Antibody variants against ribosomal protein uL29

The starting design is an antibody Fv with no reliably modelled position on its target, large ribosomal subunit protein uL29 from Gammaproteobacteria. Nothing here is measured in an assay: the structures and all effects on binding are a model's predictions.

Target sequence: MKINELRKKNVKDLRKEAIDLLREQFNLRMQSVSTKKIPSHKWKQISRHIARIKTLVIKKNRGKSNDGSKQSATRSRNK

Starting design: VH: EVQLVQSGAEVKKPGESLKISCKGSGYTFTSYYMGWVRQMPGKGLEWMGYINPKDSSARYSEKFKVQVTISADKSISTAYLQWSSLKASDTAMYYCARVAFDEEAPLTVDVWGQGTLVTVSS VL: DIVMTQTPLSLSVTPGQPASISCRSSQSLLRFELFTYLHWYLQKPGQSPQLLIYEASNRFSGVPDRFSGSGSGTDFTLKISRVEAEDVGVYYCMQTFQDPFTFGQGTKVEIK

The two are predicted to dock like this:
């Protein structure tokens, strides 16, 4: 999914997308135990997509103001 | 209703083999991972490992990696925990545990079997 | 391996009084700023464990609202607002952040 389509999603929908990617990543890791190799191209693609979602969630949470609602207490240093 | 039904209690001697089972029902068996948890008498819970029933890939905690085999037969919705040679130290309660990976509970054990008591004594 | 440390290990509570159980992990259980891989289970006497709270703060279906979870990162708390007789048992926190999955030592809750 492209970055512009992800930007339109709220945090709940971004979470759902991330869960699907995590499931795929977990399945690849499980398969690699028996084959002893991870498909590096697919792994990198999934990892990059998850990173995009992380960045968007951080931006949306910072934009929500000081109402005390949060997903994590830990600030990310993405620069 | 999602259920995990385990095989009955076992009384064994050291050196014997054993295969215990966990049958899943009320859900698509191949869409969830199946784990195994040991609880030694009077002790806490220990994760042993888990299997993806879709392709039989499995991961083990290092402590259990060479001591047990985890397997599944997806045609009958059943997972197994198996020893080739039991020791007295294998005496414990063994639970199967379904690992959910859905939008509400990613990587969460949401359903447990009733447990299989394995007693290994001379 | 991620070490999960529960305190206290034993708790005696007068019926109707609150109870609080702490769980600390040896590293953060937050992935991608989105997912907290910390869950709470109750094992009642003679029973298998049952899920109470997933992702630190979400009550599982059918769990009474007197149970609540909080925390993030490495520090987590399970609270029972008013302990009832049916709440007796051993409470475990569990992490599924990385292999191998690990549990806390358990907190035995009794009625006094």
């Amino acid at each position: 999914m492209k970055i512009n389509e992800l930007r339109k999603k709220n945090v709940k929908d971004l979470r759902k997308e991330a869960i699907d990617l995590l499931r795929e990543q977990f399945n690849l890791r499980m398969q690699s135990v028996s084959t002893k190799k991870i498909p590096s191209h697919k792994w990198k693609q999934i990892s990059r997509h998850i990173a995009r979602i992380k960045t968007l969630v951080i931006k949306k949470n910072r934009g929500k103001s000081n109402d005390g609602s949060k997903q994590s207490a830990t600030r990310s240093r993405n620069k | 209703e999602v259920q995990l039904v385990q095989s009955g209690a076992e009384v064994k001697k050291p050196g014997e083999s054993l295969k215990i089972s966990c049958k899943g029902s009320g859900y698509t068996f191949t869409s969830y991972y199946m784990g195994w948890v040991r609880q030694m008498p009077g002790k806490g819970l220990e994760w042993m490992g888990y299997i993806n029933p879709k392709d039989s890939s499995a991961r083990y905690s290092e402590k259990f990696k060479v001591q047990v085999t985890i397997s599944a037969d997806k045609s009958i919705s059943t997972a197994y925990l198996q020893w080739s040679s039991l020791k007295a130290s294998d005496t414990a309660m063994y639970y199967c545990a379904r690992v959910a990976f859905d939008e509400e509970a990613p990587l969460t054990v949401d359903v447990w079997g009733q447990g299989t008591l394995v007693t290994v004594s001379s | 391996d991620i070490v999960m440390t529960q305190t206290p290990l034993s708790l005696s509570v007068t019926p109707g009084q609150p109870a609080s159980i702490s769980c600390r992990s040896s590293q953060s259980l937050l992935r991608f700023e989105l997912f907290t891989y910390l869950h709470w289970y109750l094992q009642k006497p003679g029973q298998s464990p049952q899920l109470l709270i997933y992702e630190a703060s979400n009550r599982f279906s059918g769990v009474p609202d007197r149970f609540s979870g909080s925390g993030s990162g490495t520090d987590f708390t399970l609270k029972i607002s008013r302990v009832e007789a049916e709440d007796v048992g051993v409470y475990y926190c569990m992490q599924t952040f990385q292999d191998p999955f690990t549990f806390g030592q358990g907190t035995k809750v009794e009625i006094k």

Residues are numbered sequentially along each chain, not by an antibody scheme. Each mutant is built on and compared with the working design, the best so far.

What happens with alanine in place of heavy-chain Phe101 and valine in place of heavy-chain Pro106, CDR-H3 residues with no assignable contacts yet?

Prediction: The pair is expected to reduce affinity. The antibody's position stays uncertain, so contacts cannot explain why.

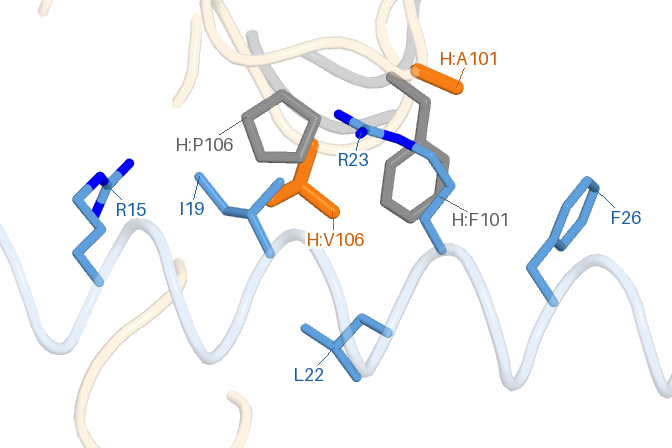
Alanine at heavy-chain 101 and valine at 106 near target Ile19, Leu22, Arg23 and Phe26, with old side chains gray, new ones orange and target residues blue. Dashes in these pictures mark polar contacts in a single prediction; the text follows the consensus of the predictions, so the two can differ.

What about leucine in place of heavy-chain Arg59, in CDR-H2, whose contacts are likewise unknown?

Prediction: This is expected to enhance affinity, and the mutant becomes the working design. The antibody now settles into position, with Leu59 against target Met30 and Val33. This nonpolar stretch of helix probably suits leucine better than a charged side chain.

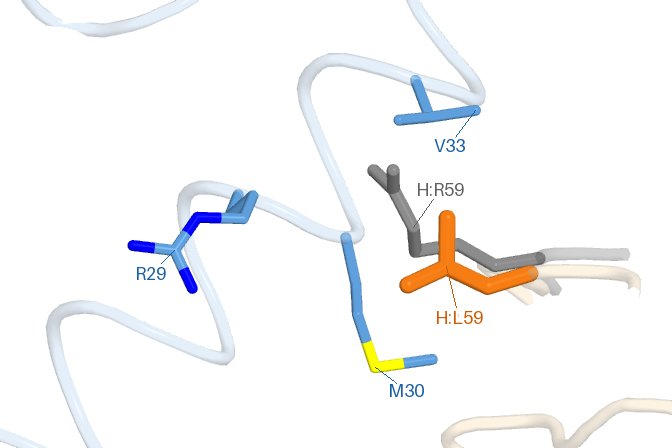
Leucine in place of heavy-chain Arg59, beside target Arg29, Met30 and Val33.

In CDR-H2, heavy-chain Ile51 grazes target Met30, while Leu59 covers target Met30 and Val33. What follows from glutamate in place of Ile51 and aspartate in place of Leu59?

Prediction: Reduced affinity is expected, and the antibody's position becomes uncertain again. Charge on the nonpolar patch is a plausible cause, though either change could be responsible.

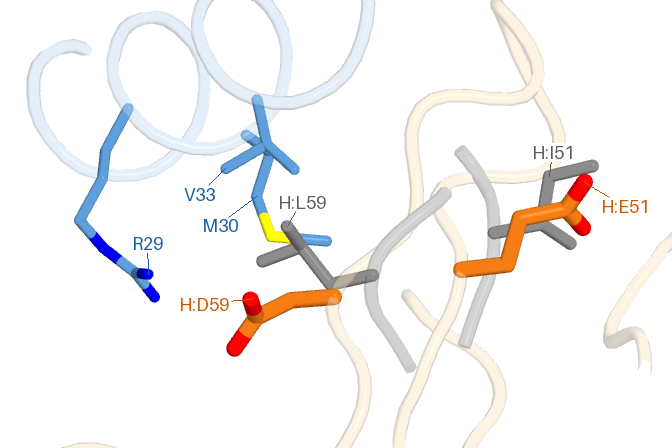
Glutamate at heavy-chain 51 and aspartate at 59, near target Arg29, Met30 and Val33.

Light-chain Glu55, in CDR-L2, forms a salt bridge with target Arg15. How does tyrosine fare in its place?

Prediction: It is expected to reduce affinity sharply. No dependable arrangement emerges, perhaps because neutral tyrosine cannot balance the arginine's charge.

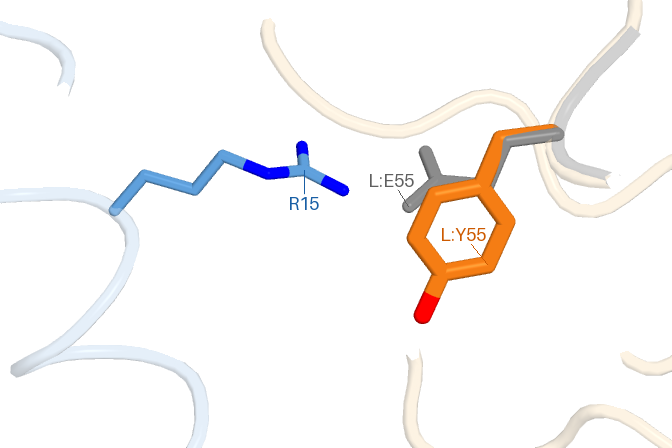
Tyrosine in place of light-chain Glu55, overlaid on the earlier pose beside target Arg15.

In CDR-H3, heavy-chain Asp102 brushes target Ile19 and Arg23, and heavy-chain Ala105 has no consistent partner. What do asparagine in place of Asp102 and valine in place of Ala105 do?

Prediction: Together they are expected to enhance affinity greatly, and both join the working design. Asn102 keeps the same faint contacts, and Val105 just reaches target Ile19. Heavy-chain Ser57 now meets target Gln31 and heavy-chain Pro106 meets target Ile19, although heavy-chain Phe101 loses a backbone hydrogen bond to target Arg23. Shedding a charge and adding nonpolar surface may seat the loop better, but neither change can be credited alone.

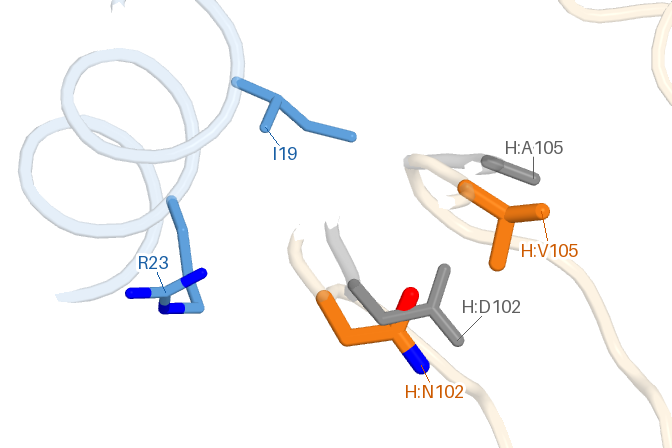
Asparagine at heavy-chain 102 and valine at 105, near target Ile19 and Arg23.

Heavy-chain Phe101 lies across target Ile19, Leu22, Arg23 and Phe26. What if glutamate takes its place?

Prediction: A large reduction in affinity is expected. Glu101 keeps only target Arg23, adding a backbone hydrogen bond to it, and the contacts just gained by heavy-chain Ser57 and Pro106 disappear. That bond apparently cannot replace a ring covering a largely hydrophobic surface.

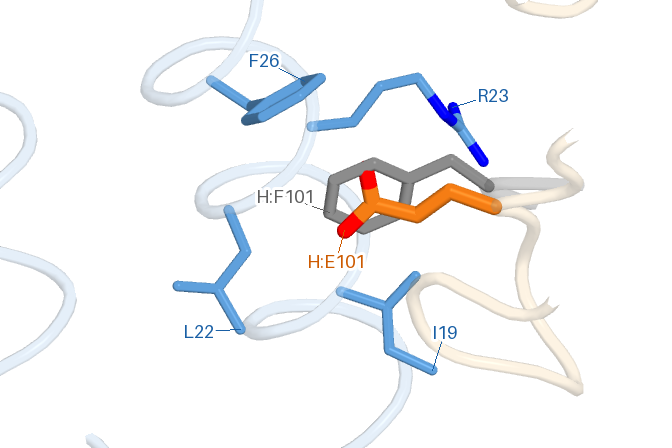
Glutamate in place of heavy-chain Phe101, with target Ile19, Leu22, Arg23 and Phe26.

Light-chain Glu55 still pairs with target Arg15. What does tyrosine in its place do in the current working design?

Prediction: Again it is expected to reduce affinity greatly, leaving the antibody's position unresolved. The salt bridge seems to matter with either version of CDR-H3.

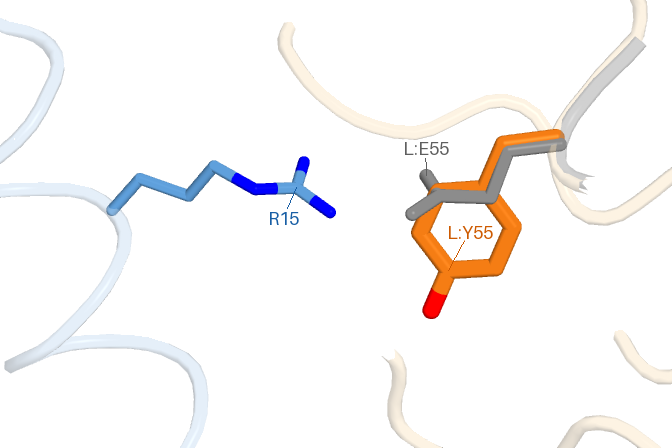
Tyrosine at light-chain 55, superimposed on the working design's pose near target Arg15.

Light-chain Phe32, in CDR-L1, rests against target Leu22, Ile50 and Lys54. What is the effect of tyrosine in its place?

Prediction: Affinity is expected to stay about the same, and Phe32 is kept. Tyrosine touches the same residues, so its hydroxyl seems to add little.

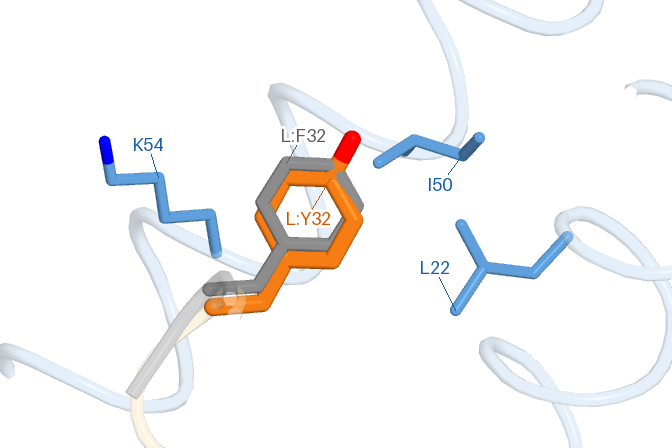
Tyrosine in place of light-chain Phe32, with target Leu22, Ile50 and Lys54.

Heavy-chain Asp55, in CDR-H2, hydrogen-bonds to target Gln31. How does asparagine in its place compare?

Prediction: Expected affinity is essentially unchanged, so Asp55 stays. Asparagine only skims target Gln31, and light-chain Glu33 loses contact with target Ile58, suggesting that neither interaction is decisive.

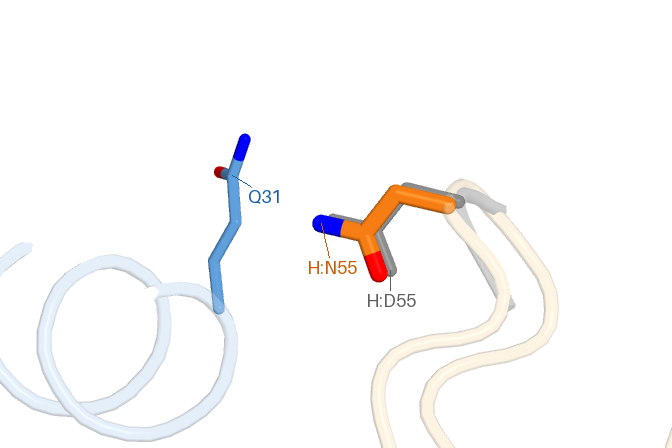
Asparagine in place of heavy-chain Asp55, beside target Gln31.

What comes of glutamate in place of heavy-chain Asn102, which lightly contacts target Ile19 and Arg23?

Prediction: This change is expected to reduce affinity steeply. Glu102 keeps those light contacts, heavy-chain Glu103 gains a salt bridge with target Lys16, and heavy-chain Phe101 regains its backbone bond to target Arg23. However, Phe101 leaves target Phe26, and heavy-chain Pro106 leaves target Ile19. An acid here, like the earlier aspartate, may draw the loop toward polar contacts at the expense of hydrophobic ones.

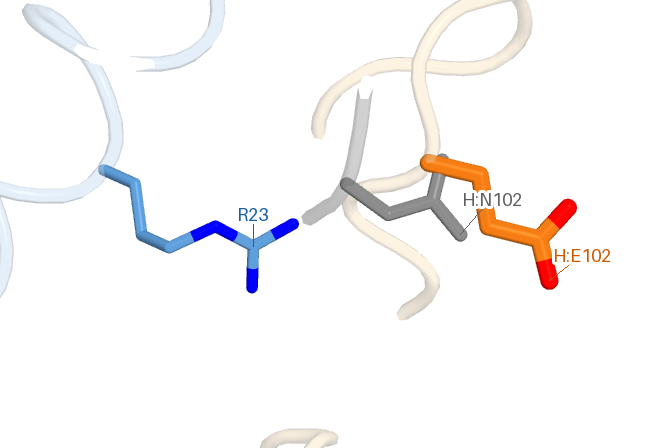
Glutamate in place of heavy-chain Asn102, beside target Arg23.

Heavy-chain Tyr33, in CDR-H1, touches target Phe26 and Met30 and hydrogen-bonds to target Asn27; light-chain Phe32 touches target Leu22, Ile50 and Lys54. What about tryptophan in place of Tyr33 with glutamate in place of Phe32?

Prediction: Greatly reduced affinity is expected, and the antibody shifts. Trp33 retains tyrosine's partners, but Glu32 keeps only target Ile50. Heavy-chain Tyr50 loses target Phe26, while heavy-chain Phe101 gains a backbone bond to target Arg23 and heavy-chain Glu103 meets target Lys16. Either the added bulk or the charge in a mostly nonpolar spot could be responsible.

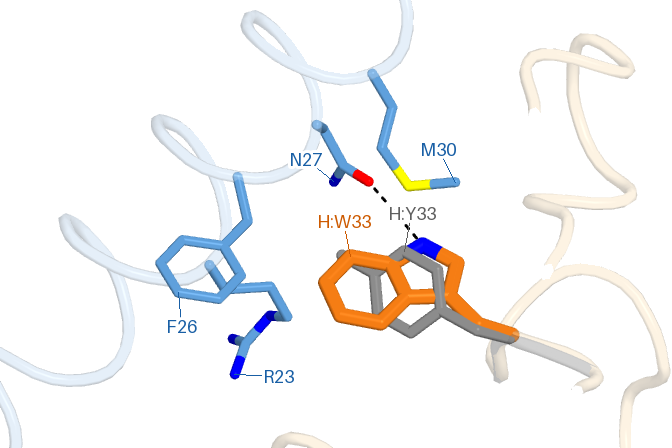
Tryptophan in place of heavy-chain Tyr33 near target Phe26, Asn27 and Met30, with the old binder overlaid on the new pose.

Heavy-chain Leu107, in CDR-H3, leans on target Phe26. What does isoleucine do in its place?

Prediction: It is expected to reduce affinity greatly. The Phe26 contact survives, but heavy-chain Asn52 loses target Asn27 and Met30, and heavy-chain Ser57 loses target Gln31. Branching nearer the backbone may alter the fit enough to disturb CDR-H2.

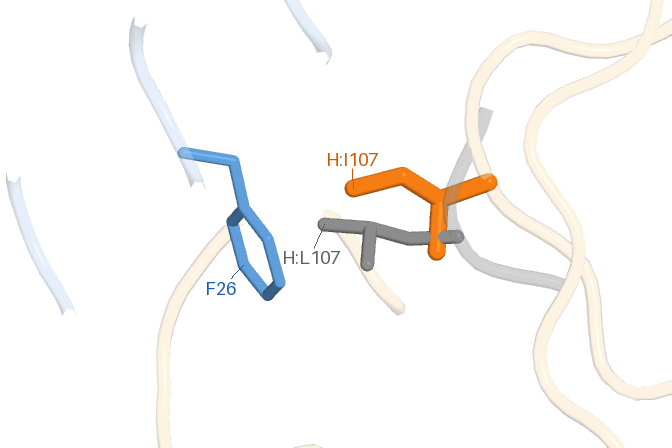
Isoleucine in place of heavy-chain Leu107, beside target Phe26.

Heavy-chain Asn52, in CDR-H2, hydrogen-bonds to target Asn27 and touches target Met30; heavy-chain Pro106 sits on target Ile19. What follows from histidine in place of Asn52 and glutamate in place of Pro106?

Prediction: The combination is expected to reduce affinity sharply. His52 keeps Met30 but loses the hydrogen bond, and Glu106 only grazes target Ile19 and Leu22. Heavy-chain Ser57 parts from target Gln31, and light-chain Arg31 from target Leu22. Both the lost bond and looser packing may contribute.

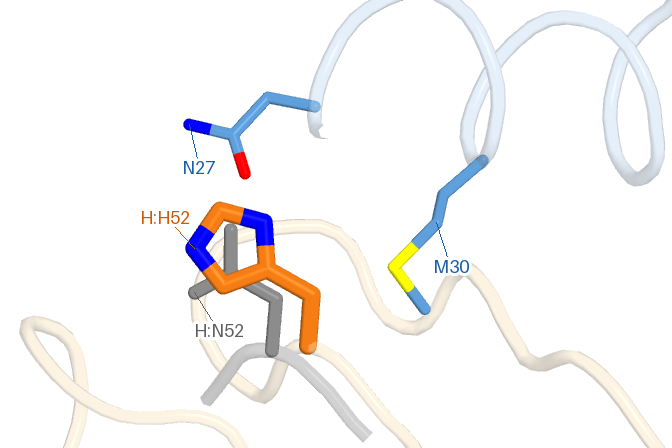
Histidine in place of heavy-chain Asn52, near target Asn27 and Met30.

What happens with arginine in place of heavy-chain Pro106, which contacts target Ile19, and asparagine in place of light-chain Glu55, the partner of target Arg15?

Prediction: Much lower affinity is expected, and the antibody cannot be reliably placed. Losing the salt bridge would fit the tyrosine mutants at light-chain 55, but the bulky, charged arginine could also contribute.

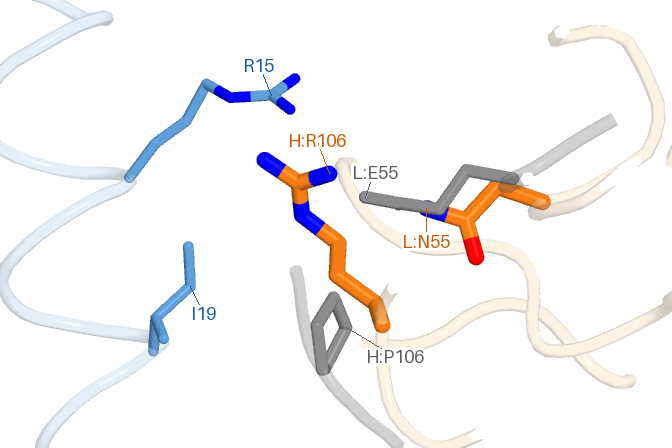
Arginine at heavy-chain 106 and asparagine at light-chain 55, near target Arg15 and Ile19.

Heavy-chain Ile51 skims target Met30, and heavy-chain Leu107 meets target Phe26. How does a mutant fare with threonine in place of Ile51 and phenylalanine in place of Leu107?

Prediction: These changes are expected to reduce affinity greatly, with no settled position on the target. The isoleucine mutant suggests that position 107 is sensitive to shape, though threonine's share is unknown.

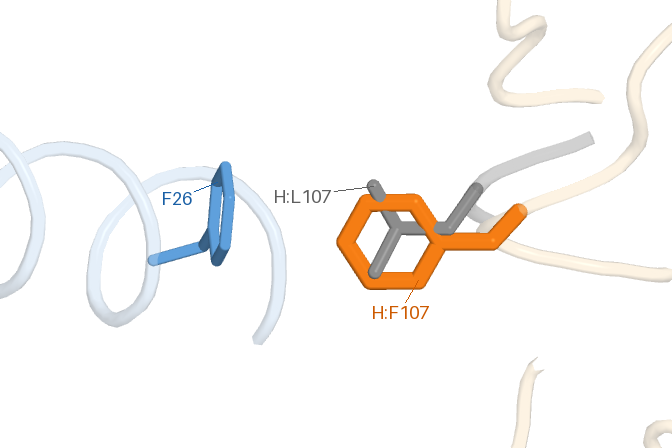
Phenylalanine in place of heavy-chain Leu107, beside target Phe26.

What about leucine in place of light-chain Phe32, against target Leu22, Ile50 and Lys54?

Prediction: Leucine is expected to enhance affinity and enters the working design. Its partners are the same, so contacts alone do not explain the gain. A smaller nonpolar side chain may fit between these helices better than either aromatic ring.

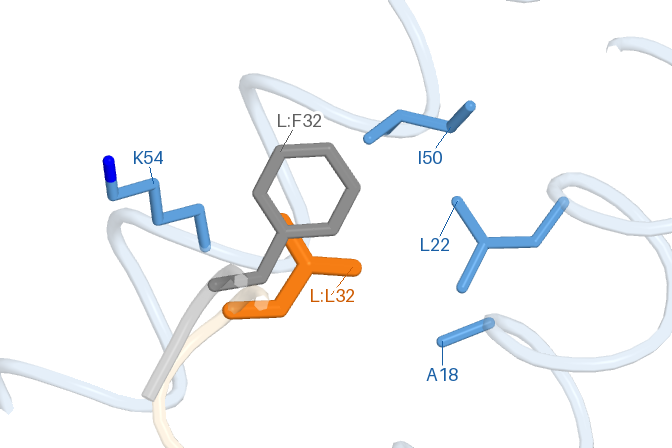
Leucine in place of light-chain Phe32, with target Ala18, Leu22, Ile50 and Lys54.

The best design overall carries heavy-chain Leu59, Asn102 and Val105 with light-chain Leu32. Its interface is confidently modelled, and its expected affinity is far above the starting design's.

Best design: VH: EVQLVQSGAEVKKPGESLKISCKGSGYTFTSYYMGWVRQMPGKGLEWMGYINPKDSSALYSEKFKVQVTISADKSISTAYLQWSSLKASDTAMYYCARVAFNEEVPLTVDVWGQGTLVTVSS VL: DIVMTQTPLSLSVTPGQPASISCRSSQSLLRLELFTYLHWYLQKPGQSPQLLIYEASNRFSGVPDRFSGSGSGTDFTLKISRVEAEDVGVYYCMQTFQDPFTFGQGTKVEIK

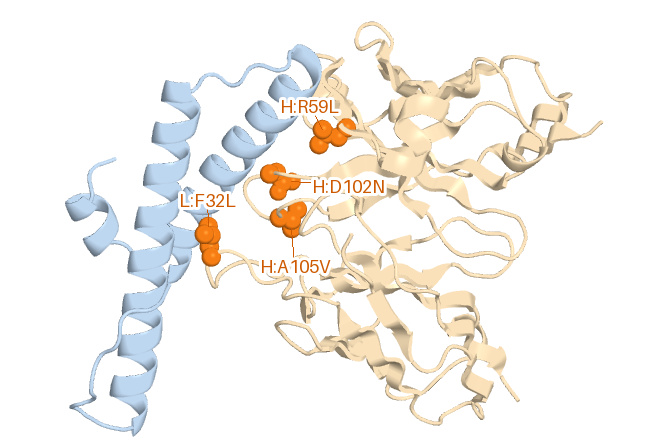
The whole final complex, with the target pale blue, the binder pale orange and side chains that differ from the start as orange spheres.

The predictions favor nonpolar cover along the target's helices: heavy-chain Phe101 across target Ile19, Leu22 and Phe26, heavy-chain Pro106 on target Ile19, heavy-chain Leu107 on target Phe26, heavy-chain Leu59 on target Met30 and Val33, and light-chain Leu32 between target Leu22 and Ile50. They also favor an acid at light-chain 55 facing target Arg15. Heavy-chain Tyr33 and Asn52 supply hydrogen bonds to target Asn27, though neither is varied alone. The predictions disfavor charge at heavy-chain 59, acids at heavy-chain 101 and 102, loss of the Arg15 salt bridge, and even a modest change of shape at heavy-chain 107.